Mutations in a nanobody designed against a Ferrimonas marina CENP-V/GFA domain-containing protein

The target is a CENP-V/GFA domain-containing protein from Ferrimonas marina, with the sequence: MLISCHCGRVRVRFPHWPKRLTHCNCSICRRYASLWGYFTYSSLEIDGQEHLQTYVWGDRQIAFCHCRHCGCVTHYRPEPDCPDGRAAVNFQMAESAQVADIPVRRFDGADSWRYLD

The starting nanobody, numbered sequentially along its chain, is: QVQLVQSGGGLVQAGGSLRLSCAASVRLSIFIGMGWYRQAPGKQRELVADIGGNGNTEYADSGKGRFTISRDNAKNTVYLQMNRLKPEDTAVYYCHAKDLIDDDLEAWGQGTQVTVSS

The predicted pose of the binder on its target:
């Protein structure tokens, strides 16, 4: 399965559609308006990595990645690089019809660090 | 599968101190919450202390002010420092890990006996 940033330069291939998506309310995630699907980092194939820029903040354990040309936040990955670590793909890049039937859970990243639903 | 291996514990005089350790088989990322629970004979397992992936801590009233939970993510280890121990603290102590994102996934350590004599 494959989705991309708006300009198409960064393409993310994943092994399966996620069973659920996560909406996180933390300060970074609410600014990105992101919709996360979780994967093991090594299960992802990312084309156009030369077009990516990263933002590392807070605990510096993850790097948020975006296309430097169109600005689309595509995914985040472990920092430092850890193939067995958790990554997240931004499913706002998917067409609405592709994710319409996937349940969304709300994660309280701002305070309790647990799901609200 | 997350495996948790505990160490520390034992017999100590009232007023003494112990430090419990718990090593995880996986990297302790911000996505992994850790905690300590205890169970006295005939009682239900109860929370002692909890530490989130962001380092936020929470303590049960029975140990507040005497117990300190900490984590060393570089060593994949969580600690419980127990000071001013009381006979009421006698229990089996269990390390607990929970995946904060895949919240059906959790693991328990094997348990460590703490005995506080008067």
């Amino acid at each position: 399965m494959l989705i991309s940033c708006h300009c198409g330069r960064v393409r993310v291939r994943f092994p399966h559609w996620p069973k659920r998506l996560t909406h996180c309310n933390c300060s970074i995630c609410r600014r990105y308006a992101s919709l996360w699907g979780y994967f093991t980092y090594s299960s992802l194939e990312i084309d156009g990595q030369e077009h990516l820029q990263t933002y590392v903040w807070g605990d510096r354990q993850i790097a948020f990645c975006h296309c430097r040309h169109c600005g689309c936040v595509t995914h985040y990955r472990p920092e430092p690089d850890c193939p067995d670590g958790r990554a997240a793909v931004n499913f706002q890049m998917a067409e609405s019809a592709q994710v319409a039937d996937i349940p969304v859970r709300r994660f309280d990243g701002a305070d309790s660090w647990r799901y609200l639903d | 599968q997350v495996q948790l291996v505990q160490s520390g514990g034992g017999l100590v005089q009232a007023g003494g101190s112990l430090r419990l350790s718990c090593a995880a088989s996986v990297r302790l990322s911000i996505f992994i919450g850790m905690g300590w629970y205890r169970q006295a004979p005939g009682k239900q397992r109860e929370l002692v202390a909890d530490i989130g992936g962001n380092g936020n801590t929470e303590y049960a009233d029975s140990g507040k002010g005497r117990f300190t939970i900490s984590r060393d993510n570089a060593k994949n280890t969580v600690y419980l420092q127990m000071n001013r121990l009381k006979p009421e603290d006698t229990a089996v102590y269990y390390c607990h890990a929970k995946d904060l994102i895949d919240d059906d996934l959790e693991a328990w350590g094997q348990g460590t006996q703490v005995t506080v004599s008067s």

All structures and binding effects described here are predictions, and none has been measured.

1. Predicted affinity following F31I+L100W falls sharply from that of the starting design, which remains the running best. Originally, Phe31 in the binder's CDR1 lies against target Ile62, Tyr76 and Arg86, and Leu100 in CDR3 against target Phe107. The variant has no reliable pose, so lost aromatic packing cannot be distinguished from excess bulk as the cause.

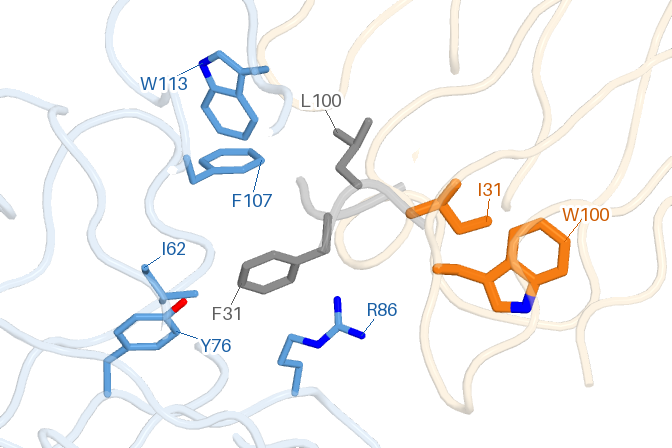
F31I+L100W laid onto the earlier pose near target Ile62, Tyr76, Arg86 and Phe107, with old side chains gray, new ones orange and target residues blue. Only one of the repeated predictions is pictured each time, with dashes for its possible hydrogen bonds; only those that persist from model to model count as bonds in the text.

2. Carrying S29F+L100M, the modelled complex appears less stable than the running best. CDR1 position 29 only grazes target Gln61 with either side chain. Binder Met100 keeps target Phe107 and reaches Trp113, which binder Ile30 releases, while binder Asn54 gains backbone hydrogen bonds. These mostly added contacts do not explain the decline.

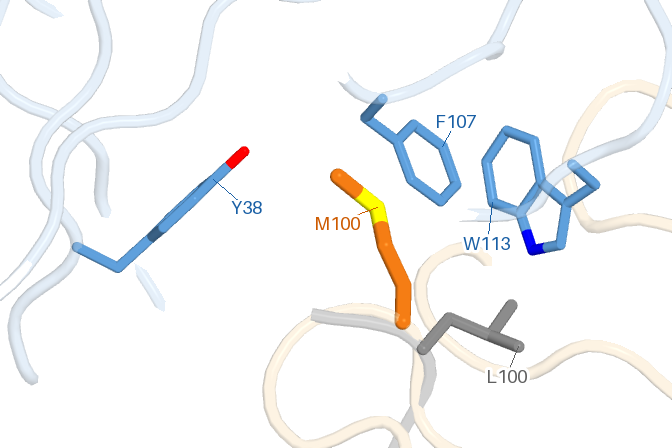
L100M beside target Tyr38, Phe107 and Trp113.

3. R27K+S29G yields a much looser predicted binder, with no dependable pose. In the running best, CDR1 Arg27 hydrogen-bonds to the backbone of target Glu79. Lysine keeps the charge but may not reproduce that bond, and glycine may make the loop too flexible.

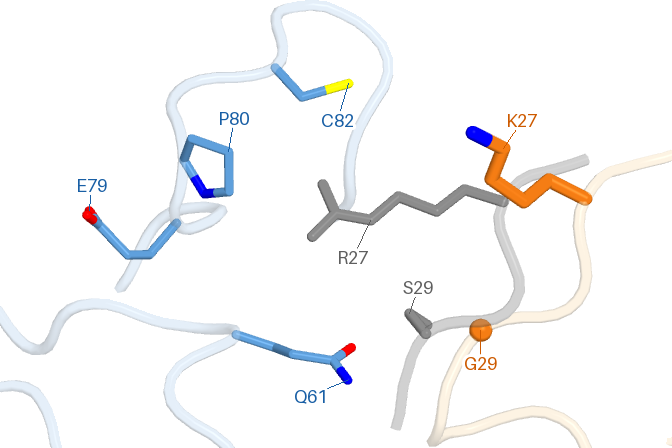
R27K+S29G near target Gln61, Glu79, Pro80 and Cys82.

4. Computed binding by the N54S+I101W variant trails the running best by far, and its placement is uncertain. The mutations replace CDR2 Asn54, which rests on target Trp113, and CDR3 Ile101, which packs against target Tyr38, Arg86 and Phe107. Tryptophan may be too large for the isoleucine's site.

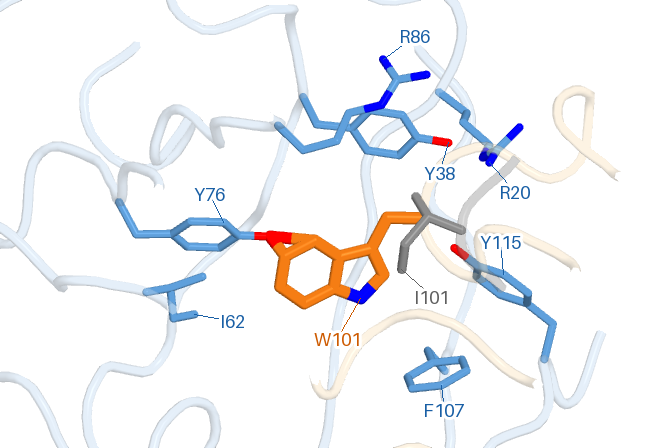
I101W among target Arg20, Tyr38, Arg86 and Phe107.

5. In a word, the prediction for F31H+I101W is worse, and greatly so. No convincing pose emerges. Histidine offers a smaller, more polar ring to target Ile62 and Tyr76, and the recurrence of binder Trp101 adds suspicion without isolating its effect.

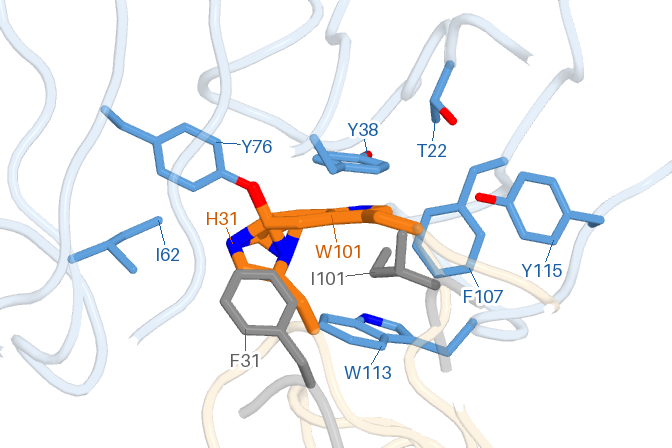
F31H+I101W near target Tyr38, Ile62, Tyr76 and Phe107.

6. Expected affinity following F31E+D99A drops steeply, and the binder cannot be placed reliably. Target Arg86 loses both the ring of binder Phe31 and its salt bridge with CDR3 Asp99. The new glutamate might in principle pair with that arginine, but is probably ill suited to the neighbouring target Ile62 and Tyr76.

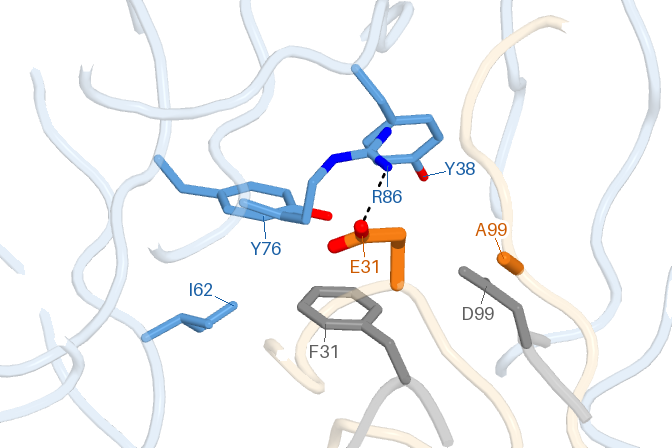
F31E+D99A near target Ile62, Tyr76 and Arg86.

7. With R27L+I101Y, the predicted complex appears far less stable than the running best and lacks a credible pose. Leucine cannot make the side-chain hydrogen bond of binder Arg27, and tyrosine again puts a large ring at binder position 101. Either could be responsible.

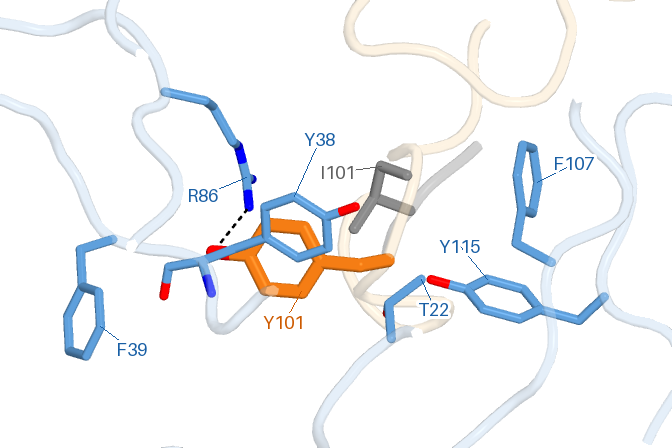
I101Y among target Tyr38, Phe39, Arg86 and Phe107.

8. I30R+L100F yields a much tighter predicted binder and becomes the running best. The pose shifts. Binder Ile30 had packed against target Asp59, Gln61, Ile62 and Trp113, whereas Arg30 hydrogen-bonds to the backbone of target Asp84. Binder Phe100 extends beyond the leucine's contact with target Phe107 to Tyr38, Arg86 and Trp113, plausibly because a flat ring suits these aromatic and guanidinium groups. In CDR1, Arg27 now engages target Pro80 and Cys82, the Ser29 backbone bonds to target Arg86, and Phe31 loses its earlier packing. The gain belongs to the two mutations jointly.

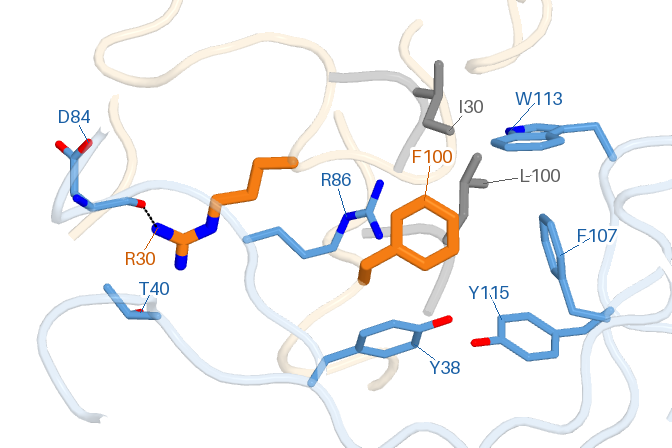
I30R+L100F, with the old binder laid onto the new pose, near target Tyr38, Asp84, Arg86, Phe107 and Trp113.

9. Modelled binding by the F100M+D103E variant falls far behind the running best. In CDR3, Glu103 preserves the aspartate's salt bridges to target Arg20 and Arg105. Met100 retains target Tyr38 and Arg86 but loses Phe107 and Trp113, making the missing ring the likelier cause.

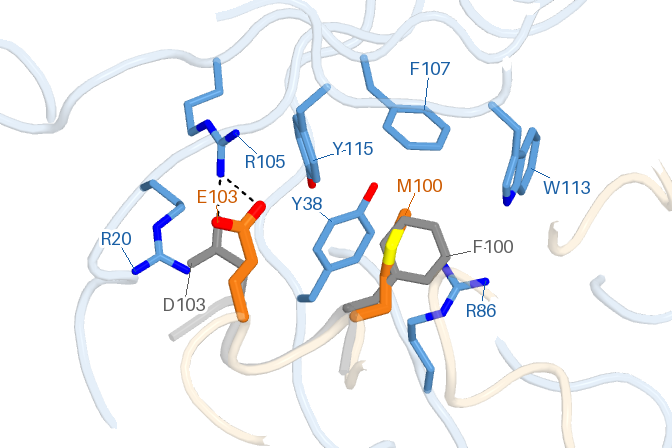
F100M+D103E with target Arg20, Tyr38, Arg86, Arg105, Phe107 and Trp113.

10. The computed effect of I32H+D102L is roughly neutral, and the pair is not retained. CDR1 His32 keeps target Tyr115 and adds Phe107, but lacks the backbone hydrogen bond that Ile32 makes to target Trp113. Binder Phe100 exchanges target Trp113 for Tyr115. CDR3 Leu102 gives up the aspartate's salt bridge with target Lys19, which suggests that this bridge is dispensable or its loss offset.

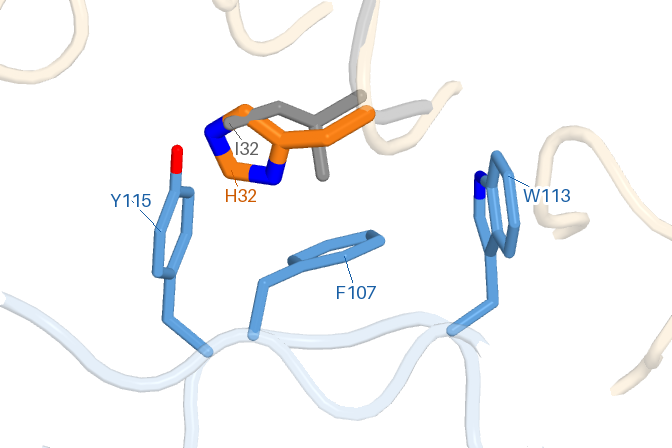
I32H beside target Phe107, Trp113 and Tyr115.

11. Predicted affinity following E58N+I101T decreases relative to the running best. Neutral Asn58 in CDR2 loses the glutamate's salt bridge to target Arg114. Binder Ile101 covers target Tyr38, Phe39, Thr40 and Arg86, while the smaller, more polar threonine reaches only the aromatic residues. Both losses may contribute.

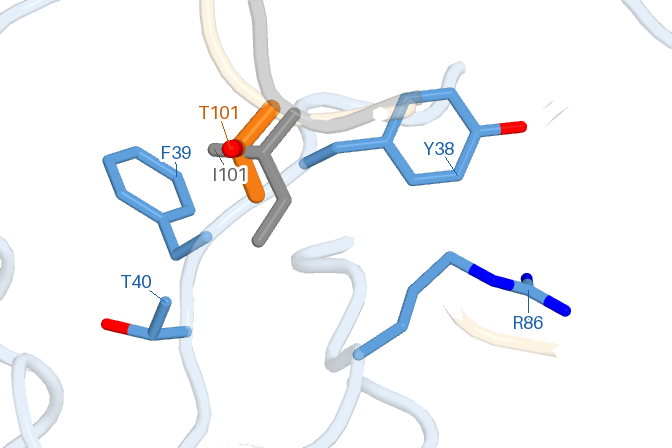
I101T with target Tyr38, Phe39, Thr40 and Arg86.

12. Carrying E58D+F100Y, the modelled complex appears less stable than the running best. Binder Asp58 still pairs with target Arg114, but Tyr100 loses target Phe107 and Trp113, and binder Ile101 leaves target Arg86. The added hydroxyl may prevent the ring from seating as phenylalanine does.

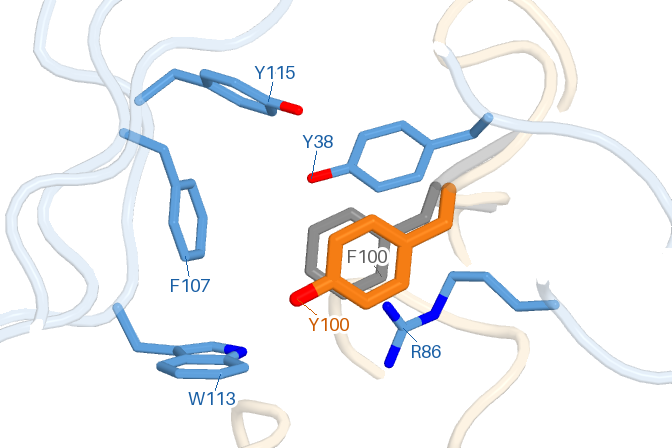
F100Y among target Tyr38, Arg86, Phe107 and Trp113.

13. G52A+E106G yields a tighter predicted binder and is carried forward as the running best. CDR2 Gly52 barely reaches target Trp113, whereas the alanine methyl packs against it. CDR3 position 106 has no persistent target contact before or after. Binder Ser29 gains a hydrogen bond and packing with target Gln61, and binder Arg30 settles against target Arg86. Meanwhile, binder Ile101 loses target Arg86 and binder Asp102 its bridge to target Lys19. The methyl is an attractive explanation, although an indirect effect of Gly106 is not excluded.

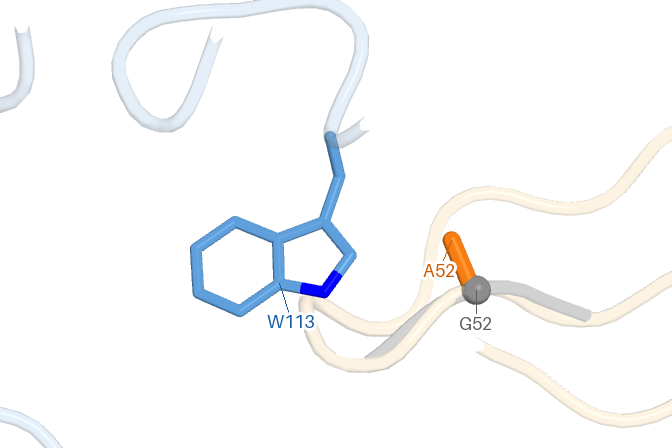
G52A beside target Trp113.

14. Expected binding by the R30A+F100L variant trails the running best by a wide margin, with no trustworthy pose. Alanine removes the binder arginine's contacts with target Asp84 and Arg86, and leucine removes the ring at position 100. Both gains in contact from trial 8 are presumably undone, so their contributions remain unseparated.

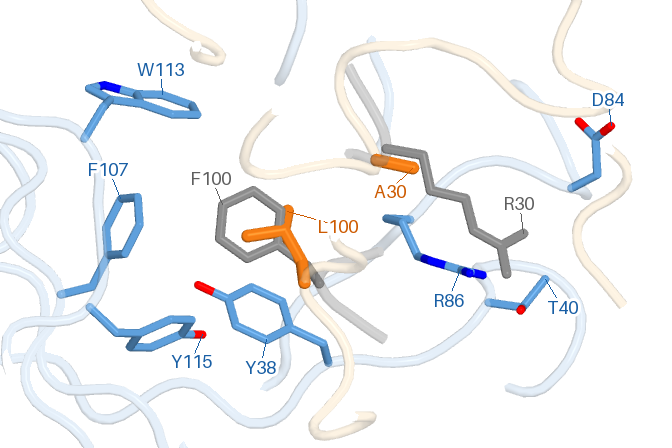
R30A+F100L near target Tyr38, Asp84, Arg86, Phe107 and Trp113.

15. For A52D+D103R, the prediction is much worse, and the pose is unresolved. Binder Asp52 would put a charge where a methyl meets target Trp113. Binder Arg103 would replace attraction to target Arg20 and Arg105 with likely repulsion.

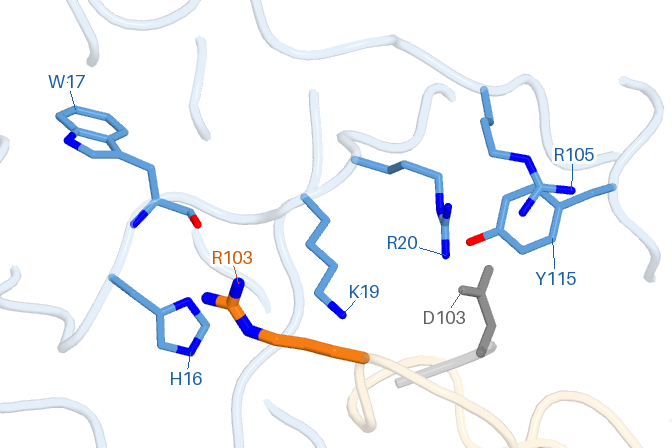
D103R laid onto the earlier pose near target Lys19, Arg20 and Arg105.

16. Computed affinity following R27S+D103G decreases. Binder Arg27 bonds to the backbone of target Pro80 and Asp81 and packs against Pro80 and Cys82, whereas the short serine only brushes that region. Binder Gly103 forfeits the salt bridges to target Arg20 and Arg105. The disturbance spreads through CDR1, as Ser29 loses target Gln61 and Arg30 trades target Asp84 for Thr40.

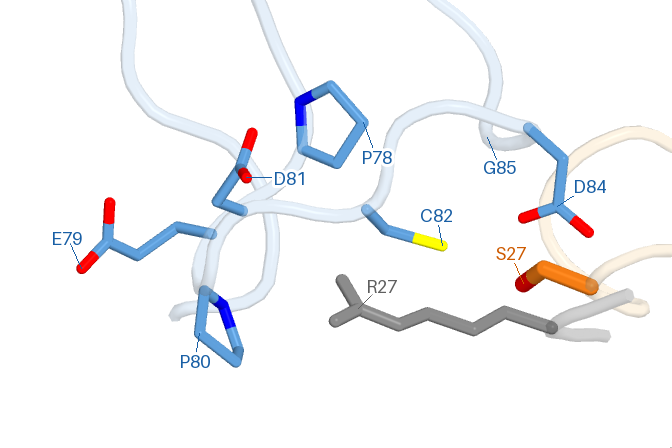
R27S near target Pro80, Asp81, Cys82 and Asp84.

17. With G53R+F100P, the predicted complex appears much less stable than the running best, and no pose is well defined. A long, charged side chain replaces CDR2 Gly53 at the edge of target Trp113. Proline removes the ring of binder Phe100 and may also distort CDR3.

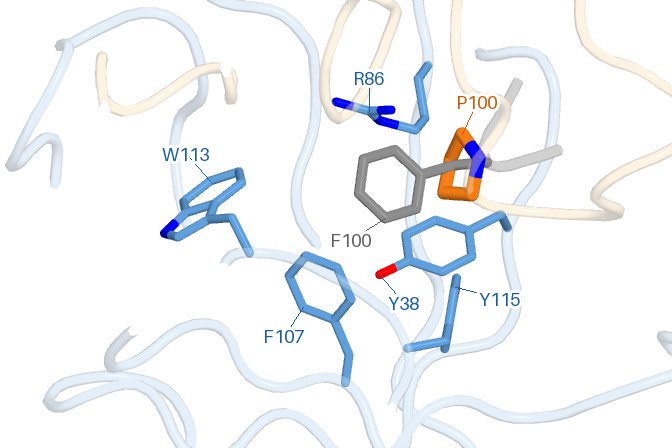
F100P among target Tyr38, Arg86, Phe107 and Trp113.

18. G53R+I101N yields a far looser predicted binder, in a shifted pose. Binder Arg53 packs against target Trp113 and pairs with Asp59, but approaches the like charge of target Arg86. Polar binder Asn101 keeps target Tyr38 while losing Phe39 and Thr40. Binder Asp99 gains a bridge to target Arg86, yet in CDR1 Val26 loses target Asp84 and Arg27 loses Pro80. The new salt bridges apparently do not compensate for the repulsion and lost packing.

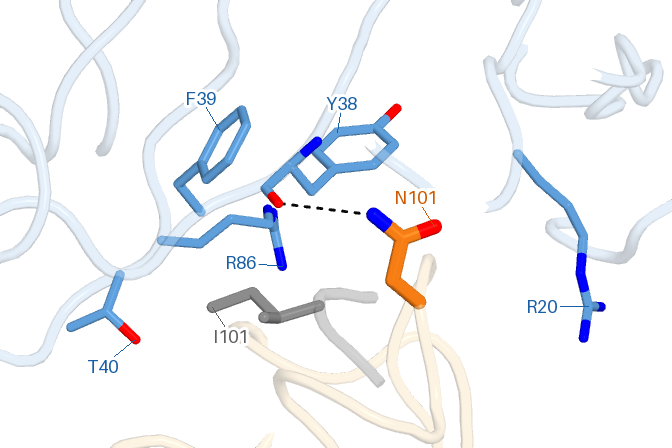
I101N with target Tyr38, Phe39 and Thr40.

The best design overall is that of trial 13, carrying I30R+G52A+L100F+E106G. It has a confidently modelled interface and is predicted to bind far better than the starting nanobody. Its sequence is: QVQLVQSGGGLVQAGGSLRLSCAASVRLSRFIGMGWYRQAPGKQRELVADIAGNGNTEYADSGKGRFTISRDNAKNTVYLQMNRLKPEDTAVYYCHAKDFIDDDLGAWGQGTQVTVSS

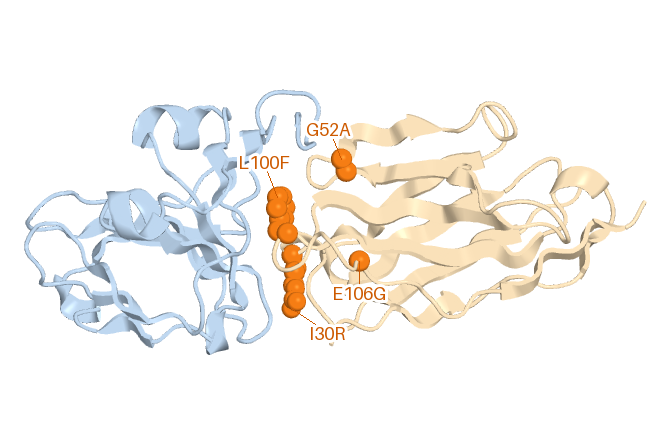
The final complex, with the target pale blue, the binder pale orange and side chains that differ from the start as orange spheres.

Because every trial pairs two mutations, preferences at single positions are inferences. In CDR3, the predictions favor phenylalanine at position 100, spanning target Tyr38, Arg86, Phe107 and Trp113, and a medium-sized hydrophobic side chain such as isoleucine at 101, against target Tyr38, Phe39 and Thr40. They also favor acidic residues at binder positions 103 and 104, facing target Lys19, Arg20 and Arg105. In CDR1, they favor arginines at 27 and 30 that reach the backbone of the target loop from Pro80 to Asp84, supported by Ser29 at target Gln61 and Ile32 at target Phe107 and Tyr115. In CDR2, a small nonpolar residue at 52 suits target Trp113, while binder Asn54 and Asn56 bond to the backbone of target Asp111.

The predictions argue against replacing binder Phe100, even with tyrosine, and against large rings or small polar residues at 101. They also disfavor giving up either CDR1 arginine, removing or reversing the charge at 103, and introducing charge at 52 or 53.